# Mutating a nanobody against an FxLYD domain-containing protein

The target was an FxLYD domain-containing protein from Streptomycetaceae.

Target sequence: MTAGAADSGGRIPVDVTATNHGSDTADFTVAVDFQDASGNLLDATVASVDQVGAGQSKTVTVHSNRSLSGTVSVQVASALRH

Starting nanobody, numbered sequentially along the chain like the target: EVQLVESGGGLVQAGGSLRLSCAASGFTSSILARTWYRQAPGKEREWVAAIASSGSRGYADSVKGRFTISRDNSKNTVYLQMNSLKPEDTAVYYCNVQVLINKSTTENYWGQGTQVTVSS

Modelled complex:
Amino acid sequence: MTAGAADSGGRIPVDVTATNHGSDTADFTVAVDFQDASGNLLDATVASVDQVGAGQSKTVTVHSNRSLSGTVSVQVASALRH
Amino acid sequence: EVQLVESGGGLVQAGGSLRLSCAASGFTSSILARTWYRQAPGKEREWVAAIASSGSRGYADSVKGRFTISRDNSKNTVYLQMNSLKPEDTAVYYCNVQVLINKSTTENYWGQGTQVTVSS
Repeated sequence: MTAGAADSGGRIPVDVTATNHGSDTADFTVAVDFQDASGNLLDATVASVDQVGAGQSKTVTVHSNRSLSGTVSVQVASALRH
Repeated sequence: EVQLVESGGGLVQAGGSLRLSCAASGFTSSILARTWYRQAPGKEREWVAAIASSGSRGYADSVKGRFTISRDNSKNTVYLQMNSLKPEDTAVYYCNVQVLINKSTTENYWGQGTQVTVSS
């Protein structure tokens, strides 16, 4: 999971890659928390990575739901396979 | 159907306290985040505090040390304890809930707002 620099609206893009190690096509839901250097939660969002074929990987880009400034780190809060 | 009901607003003197509640119904276990925003007349809506499903909490710099967000998952309710209130805190406070719908779609739900007025 990779966070980029703030975009033109100040929102933080995150590239989320899901890899399907199963035998069936699956959908993945990844919860992402945005935090400052002191661990203060700044935002939370979700990435939906749908229709990932068996043995395949798929990447989606999501953004923070609001403008963020300063040092921002991203963490996976949870990940679910459907 | 998702419904959000805010309560706890009112008129209070500067230095006083209020506790806002946001009760949610119609949700499954898919709630991702709960957030309080506020909007004063003539101003844009301002992010105030959030609590993520992970339990992580965050506050705007203007309210750190004075406001505390908490939740009671058994009641699907989030609270905002507001202490040391200032006239600048006067606004309509909105509850926002981000939920995952049908495993692939997220939606944000907003309450009706509750007025908080802080007199000097």

Every structure and every change in binding described here was predicted by computer, and none was measured in the lab.

## 1. Ser56 to Thr

We began in the binder's CDR2, and the verdict on Ser56 to Thr was essentially unchanged predicted binding. The serine had made a hydrogen bond to the target's Gln35 and rested against its Leu41. Threonine, which adds a methyl group, kept the leucine contact but lost the hydrogen bond, so that bond was perhaps worth little. The starting design remained the template, the best design so far and the one on which the next candidate was built.

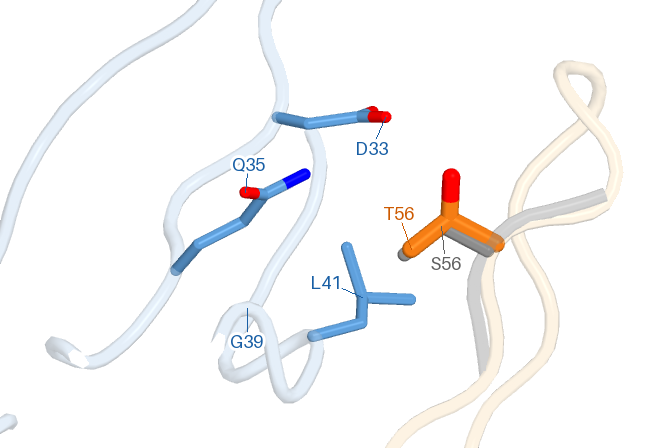
Ser56 to Thr near the target's Asp33, Gln35 and Leu41, with the old side chain in gray, the new one in orange and target residues in blue. Each close-up shows one of several predicted models, with close polar atoms joined by dashes; the text follows the consensus of the predictions, so the two can differ.

## 2. Arg57 to His, Gly58 to Met, Leu100 to Asn and Thr105 to Ile

As a result of these four mutations, predicted affinity decreased. In the template, Arg57 had formed a backbone-to-backbone hydrogen bond with the target's Leu41, and Gly58 had lain lightly against the target's Asn40 and Leu41. In CDR3, Leu100 had grazed the target's Thr29, while Thr105 had no lasting partner.

The candidate could not be placed reliably on the target, so we had no new contacts to read. A methionine might have crowded the spot where the backbones met, but the blame could not be divided. The template stayed.

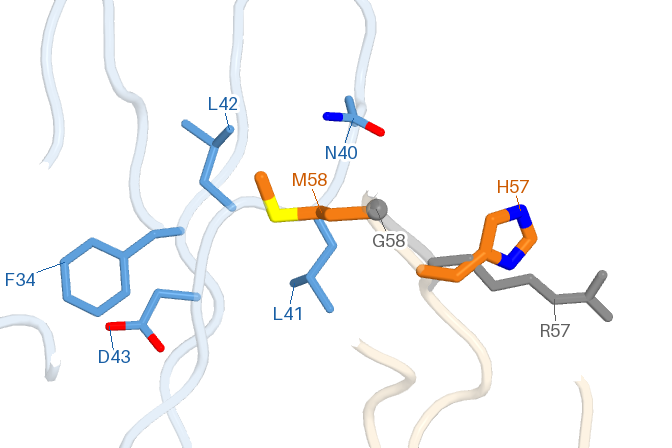
Gly58 to Met and Arg57 to His, laid onto the earlier design's pose, beside the target's Asn40, Leu41 and Leu42.

## 3. Gly58 to Val, Tyr59 to Gln, Ser104 to Ala and Thr105 to Asn

It seemed from the prediction that this candidate bound less strongly than the template. Again, its position on the target was uncertain. Tyr59 had made a backbone hydrogen bond to the target's Asn40, Ser104 had only brushed the target's Ser48, and Thr105 had held no steady contact. Like the previous candidate, this one put a side chain on Gly58, which raised a suspicion without proving it. We kept the template.

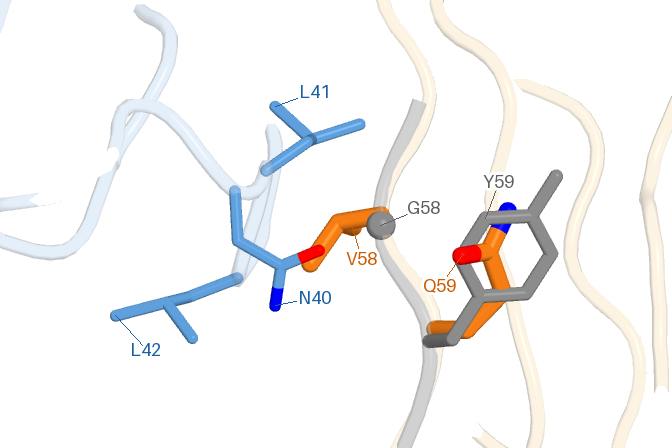
Gly58 to Val and Tyr59 to Gln, laid onto the earlier design's pose, with the target's Asn40, Leu41 and Leu42.

## 4. Thr105 to Asp

For Thr105 to Asp alone, the computed verdict was about the same binding. Neither residue made a sustained contact with the target, so the new negative charge in CDR3 apparently had nothing to attract or repel. The mutation was not carried forward.

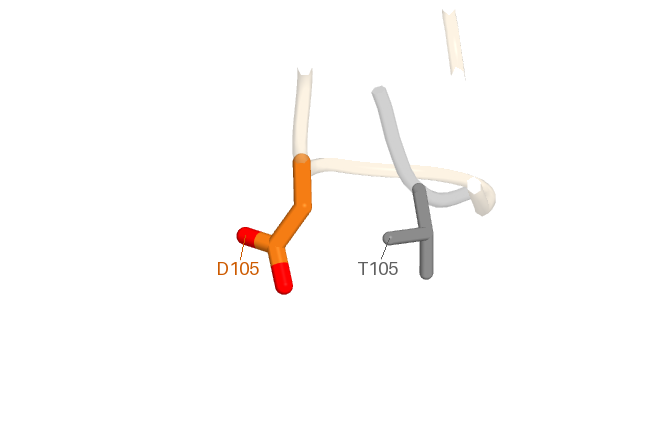
Thr105 to Asp, with no target residue close enough to be drawn.

## 5. Ala33 to Ile

With Ala33 to Ile in CDR1, predicted affinity increased. The small alanine had hardly reached the target's Ala44, whereas isoleucine settled against both Asp43 and Ala44 on that strand. The binder's Gln98 also gained a contact with the target's Asn65. The likely explanation was that a larger, branched, nonpolar side chain filled space that alanine had left empty. This candidate became the template.

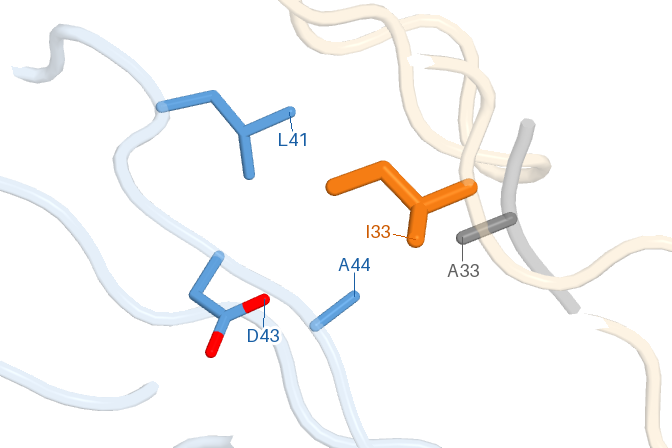
Ala33 to Ile beside the target's Leu41, Asp43 and Ala44.

## 6. Leu100 to Ile

The Leu100 to Ile candidate appeared, in the model, to bind more strongly than the template. Both isomers sat against the target's Val46, but isoleucine branches closer to the backbone, and the neighboring contacts rearranged. The binder's Leu32 exchanged the target's Val46 for Ala44, and its Gln98 lost a hydrogen bond to the target's Asn65. A better fit around the valine was plausible, although the contacts did not clearly explain the gain. Ile100 joined Ile33 in the template.

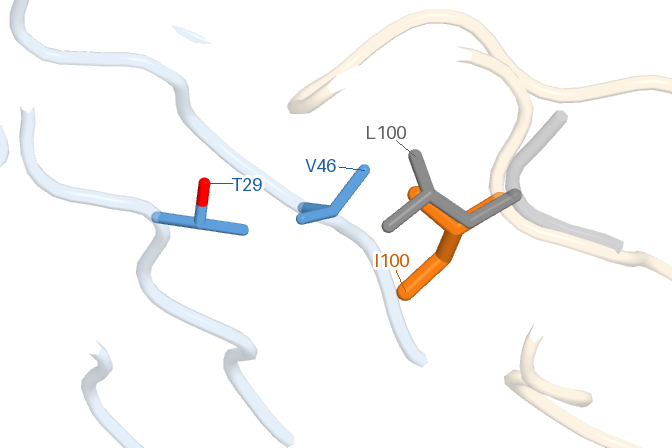
Leu100 to Ile with the target's Thr29 and Val46.

## 7. Ser56 to Thr

On this newer template, the verdict on Ser56 to Thr was again little change in predicted binding. By now the serine's only steady contact was with the target's Leu41, and threonine preserved it. Elsewhere, the binder's Gln98 lost its contact with the target's Asn65, at no evident cost. Either small hydroxyl side chain seemed acceptable here, and serine stayed.

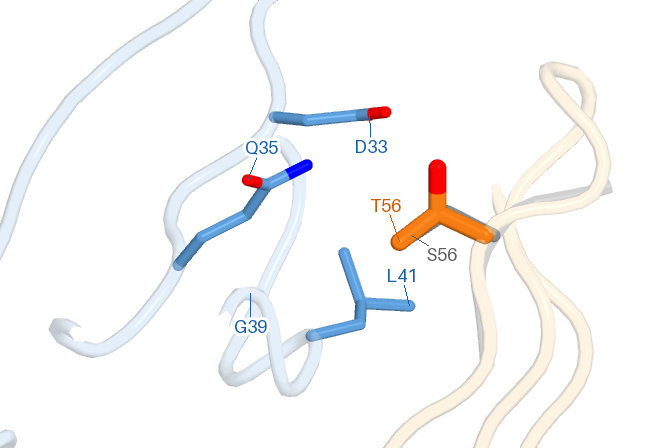
Ser56 to Thr among the target's Asp33, Gln35, Gly39 and Leu41.

## 8. Tyr59 to Leu

After Tyr59 to Leu, the expected affinity held. Leucine made the same backbone hydrogen bond to the target's Asn40 that tyrosine had made. A bond through the main chain can survive a change of side chain, and the aromatic ring appeared dispensable. The template was unchanged.

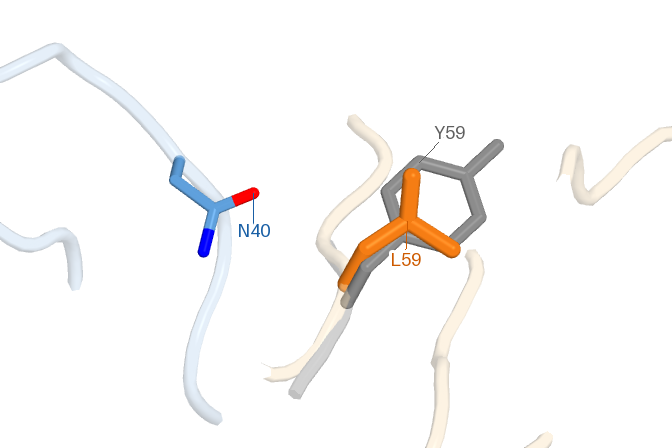
Tyr59 to Leu next to the target's Asn40.

## 9. Arg34 to Trp, Gln98 to Asp, Ser104 to Gly and Thr106 to Ser

This candidate was predicted to bind more strongly than the template. Gln98 had simply leaned on the target's Asn65. Asp98 made a hydrogen bond to it and a salt bridge with the target's Arg66, though it also came near the like charge of the target's Asp43. The binder's Tyr37 and Asn96 gained hydrogen bonds to Arg66, while its Trp47 let go of that arginine and the target's Leu42. The binder's Lys103 picked up a contact with the target's His82.

The other mutated residues showed less. Position 34 had no steady contact before or after, Gly104 loosened the serine's contact with the target's Ala47 and Ser48, and position 106 remained marginal. The polar network around Arg66 was an attractive explanation, but no single mutation could take the credit. All four entered the template.

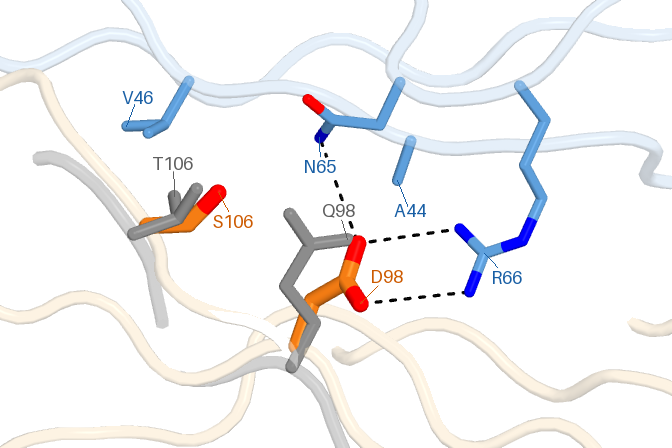
Gln98 to Asp and Thr106 to Ser with the target's Ala44, Val46, Asn65 and Arg66.

## 10. Leu32 to Phe

The verdict on Leu32 to Phe in CDR1 was reduced predicted binding. Leucine had rested on the target's Ala44 and Thr45, and phenylalanine extended that contact to Val46. Meanwhile, the binder's Lys103 lost touch with the target's His82. So covering more of the strand did not help, perhaps because a rigid ring fitted it less comfortably. Leucine stayed.

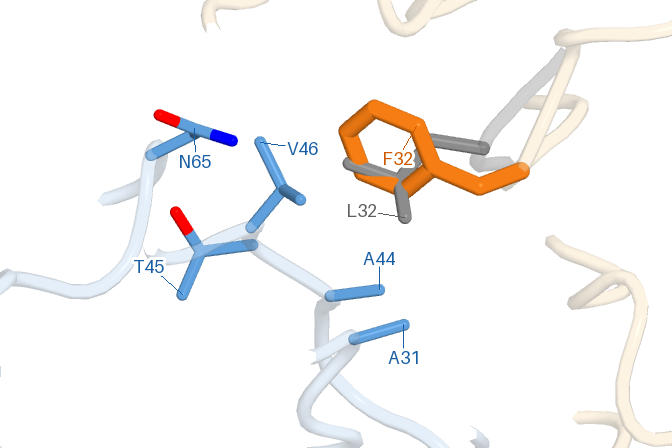
Leu32 to Phe against the target's Ala44, Thr45 and Val46.

## 11. Ile100 to Trp

As a result of Ile100 to Trp, modelled affinity fell. Tryptophan still lay against the target's Val46, and the binder's Ser56 gained a hydrogen bond to the target's Asp33. However, the binder's Asp98 lost its hydrogen bond to the target's Asn65, and Lys103 lost the target's His82. The bulky indole probably disturbed the surrounding CDR3 loop, and we kept isoleucine.

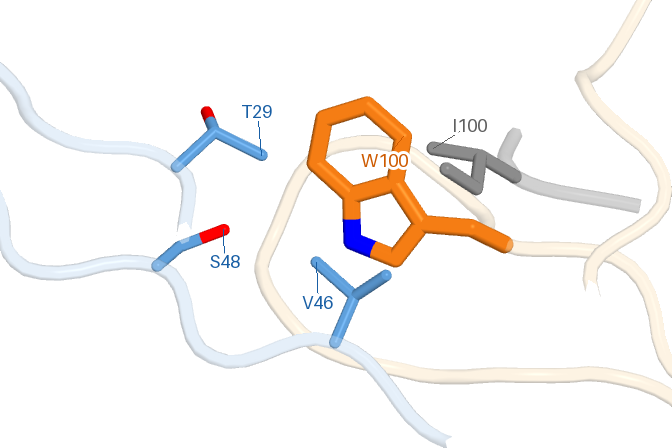
Ile100 to Trp near the target's Thr29, Val46 and Ser48.

## 12. Leu32 to Tyr

It seemed that the Leu32 to Tyr candidate bound less strongly than the template, as computed. Like phenylalanine, tyrosine added the target's Val46 to the Ala44 and Thr45 contacts. The binder's Lys103 gained contact with the target's Asp50, and Gly104 gained a backbone hydrogen bond to the target's Ser48. The binder's Asp98 drew away from the target's Asp43 but lost its bond to Asn65. Both aromatic substitutions pointed the same way, suggesting that this site preferred something less bulky. The template stood.

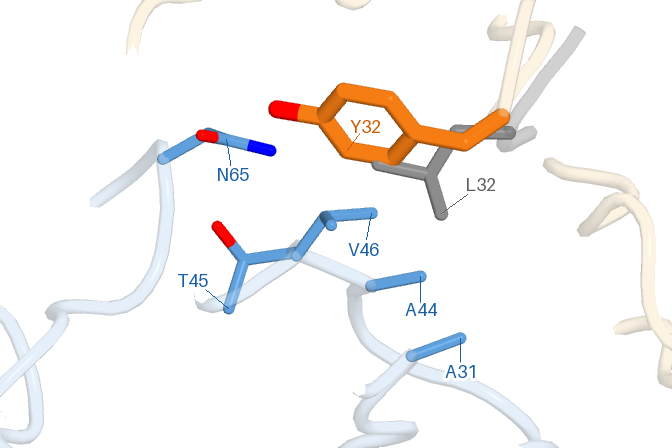
Leu32 to Tyr with the target's Ala44, Thr45, Val46 and Asn65.

## 13. Leu32 to Gly, Ile33 to Pro, Asp98 to Leu and Gly104 to Glu

The verdict on this combination was greatly reduced predicted binding. The nanobody shifted on the target. Gly32 lost leucine's contacts with the target's Ala44 and Thr45, and Pro33 kept Ala44 but not Asp43. Glu104 only skimmed the target's Asp50, where glycine had skimmed Val46 through Ser48.

Leu98 lay against the target's Thr45 and Val46, giving up the aspartate's bonds to Asn65 and Arg66. The binder's Tyr37 and Asn96 also released Arg66, while Trp47 returned to it and to the target's Leu42. Weakening CDR1 packing and the polar network together could account for the drop, though their shares were unknown. Nothing was carried forward.

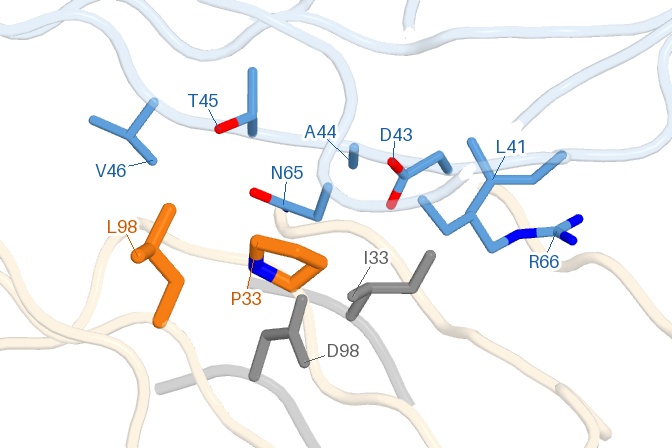
Asp98 to Leu and Ile33 to Pro with the target's Asp43, Ala44, Thr45, Val46, Asn65 and Arg66.

## 14. Gly58 to Ser

With Gly58 to Ser alone, predicted affinity decreased sharply. Glycine had made only slight contact with the target's Asn40 and Leu41, yet with serine the nanobody no longer had a dependable placement. Methionine and valine had accompanied the same problem, and here the position was isolated. Presumably there was no room for a side chain, or the backbone needed a shape that glycine adopts most easily. Glycine stayed.

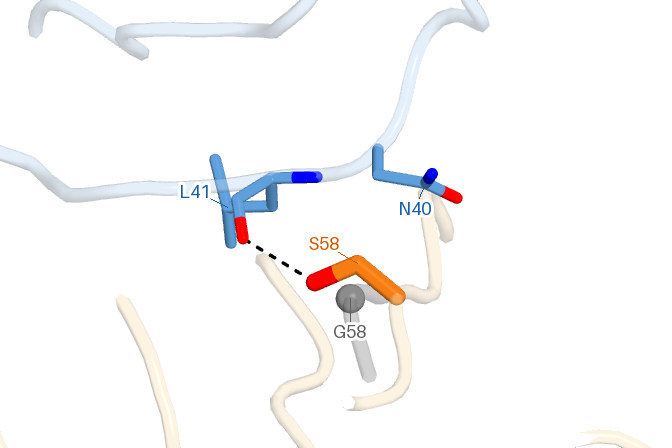
Gly58 to Ser beside the target's Asn40 and Leu41.

## 15. Leu32 to Thr, Asn96 to Lys, Ile100 to Leu and Ser106 to Thr

This candidate appeared in the prediction to bind less strongly than the template. Where leucine had only packed, Thr32 made a hydrogen bond to the backbone of the target's Ala44 and touched Thr45 and Val46. Leu100 retained the Val46 contact, and Thr106 turned a faint contact with the target's Asn65 into a hydrogen bond. The binder's Ser56 also bonded to the target's Asp33.

Against that, Lys96 lost the asparagine's hydrogen bond to the target's Arg66. The binder's Tyr37 lost its own as Trp47 came back against the arginine, and Asp98 now touched Asn65 without bonding to it. A positive lysine near a positive arginine was one suspect, and undoing the earlier gain at position 100 was another. We kept the template.

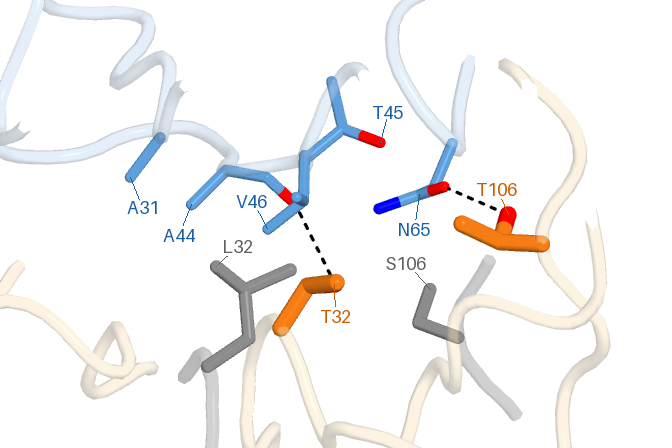
Leu32 to Thr and Ser106 to Thr with the target's Ala44, Thr45, Val46 and Asn65.

## 16. Thr28 to Ile

The verdict on Thr28 to Ile was improved predicted binding. Neither side chain at this CDR1 position made steady contact with the target, so the contacts did not explain the result. An effect on the loop's shape was possible, but only a guess. This candidate became the template.

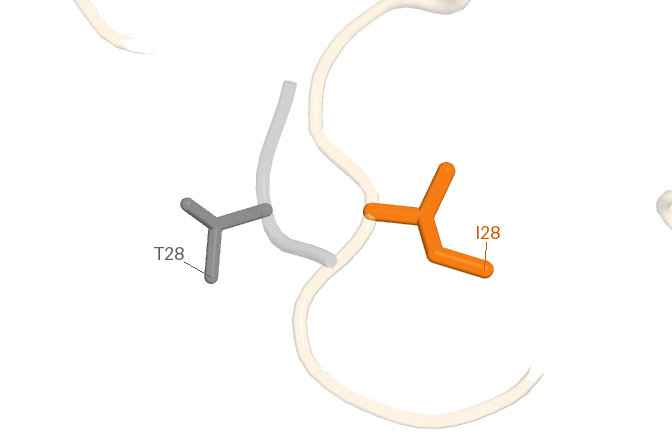
Thr28 to Ile, with no target residue near enough to be drawn.

## 17. Asn102 to Asp

Following Asn102 to Asp, computed affinity held about level. This CDR3 position had no persistent target contact, whether neutral or charged. Its neighbor Lys103 lost contact with the target's His82, which suggested that this contact alone mattered little. The template did not change.

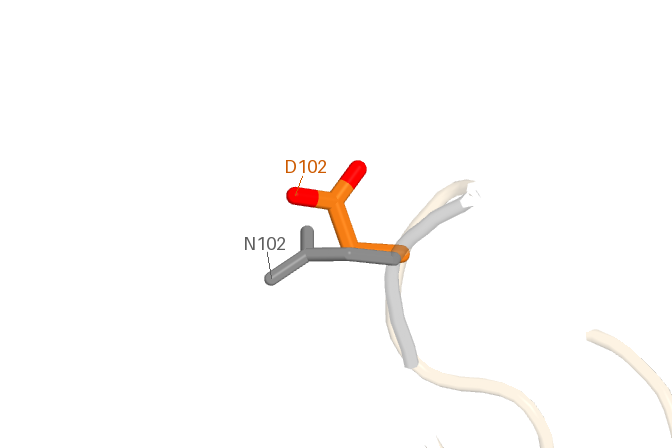
Asn102 to Asp, with no target residue within drawing range.

## 18. Asp98 to Phe

The Asp98 to Phe candidate was predicted to bind far less strongly than the template. Phenylalanine lay against the target's Thr45 and Asn65, but could offer neither the aspartate's hydrogen bond to Asn65 nor its salt bridge with Arg66. The binder's Tyr37 and Asn96 lost their bonds to Arg66, and Lys103 lost a backbone hydrogen bond to the target's Thr29.

Trp47 regained contact with the arginine and the binder's Asn108 bonded to Asn65, but these did not compensate, nor did removing the like charge near the target's Asp43. This single mutation supported the idea that Asp98 anchored the polar network. The template stayed.

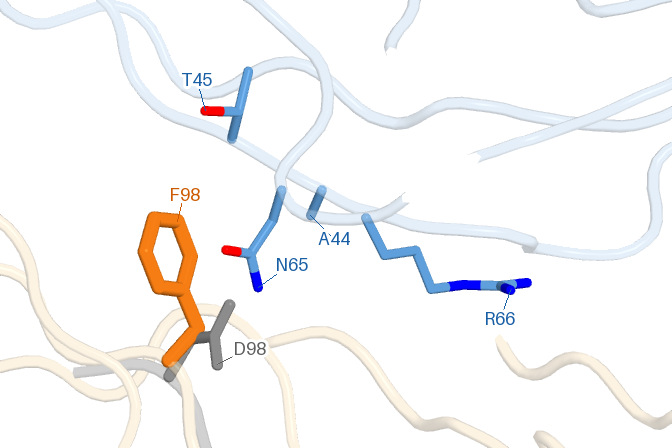
Asp98 to Phe with the target's Ala44, Thr45, Asn65 and Arg66.

## What this target wanted from a binder

The best design was candidate 16, predicted to bind far better than the start, with a confidently modelled interface. It carried Thr28 to Ile, Ala33 to Ile, Arg34 to Trp, Gln98 to Asp, Leu100 to Ile, Ser104 to Gly and Thr106 to Ser.

Final sequence: EVQLVESGGGLVQAGGSLRLSCAASGFISSILIWTWYRQAPGKEREWVAAIASSGSRGYADSVKGRFTISRDNSKNTVYLQMNSLKPEDTAVYYCNVDVIINKGTSENYWGQGTQVTVSS

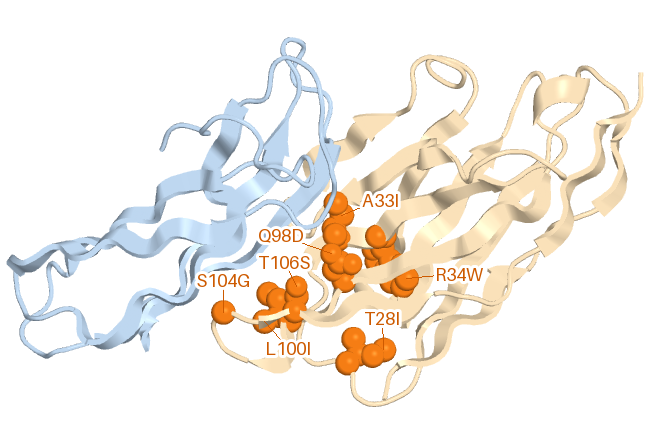
The whole final complex, with the target in pale blue, the binder in pale orange and the side chains that differ from the start as orange spheres.

Along the target's strand from Asp43 to Val46, the predictions favored medium-sized aliphatic side chains: the binder's Leu32, Ile33 and Ile100. At the target's Arg66, they favored a negative charge with polar support, supplied by the binder's Asp98 together with Thr35, Tyr37 and Asn96.

Around the target's Asn40 and Leu41, the favored arrangement had CDR2 lying close, with backbone hydrogen bonds from Arg57 and Tyr59 and a glycine between them. The binder's Ala52 and Ser56 rested on Leu41, and Ser54 bonded to the target's Asp33. The binder's Lys103 formed salt bridges with the target's Asp27 and Asp50, though neither Ser54 nor Lys103 was ever mutated. Isoleucine at binder position 28 was also favored, for no visible reason.

The predictions tolerated threonine at binder position 56, leucine at 59 and aspartate at 102 or 105. They argued against aromatic rings at 32 or 100 and, most strongly, against a hydrophobic replacement for Asp98 or even a small side chain in place of Gly58.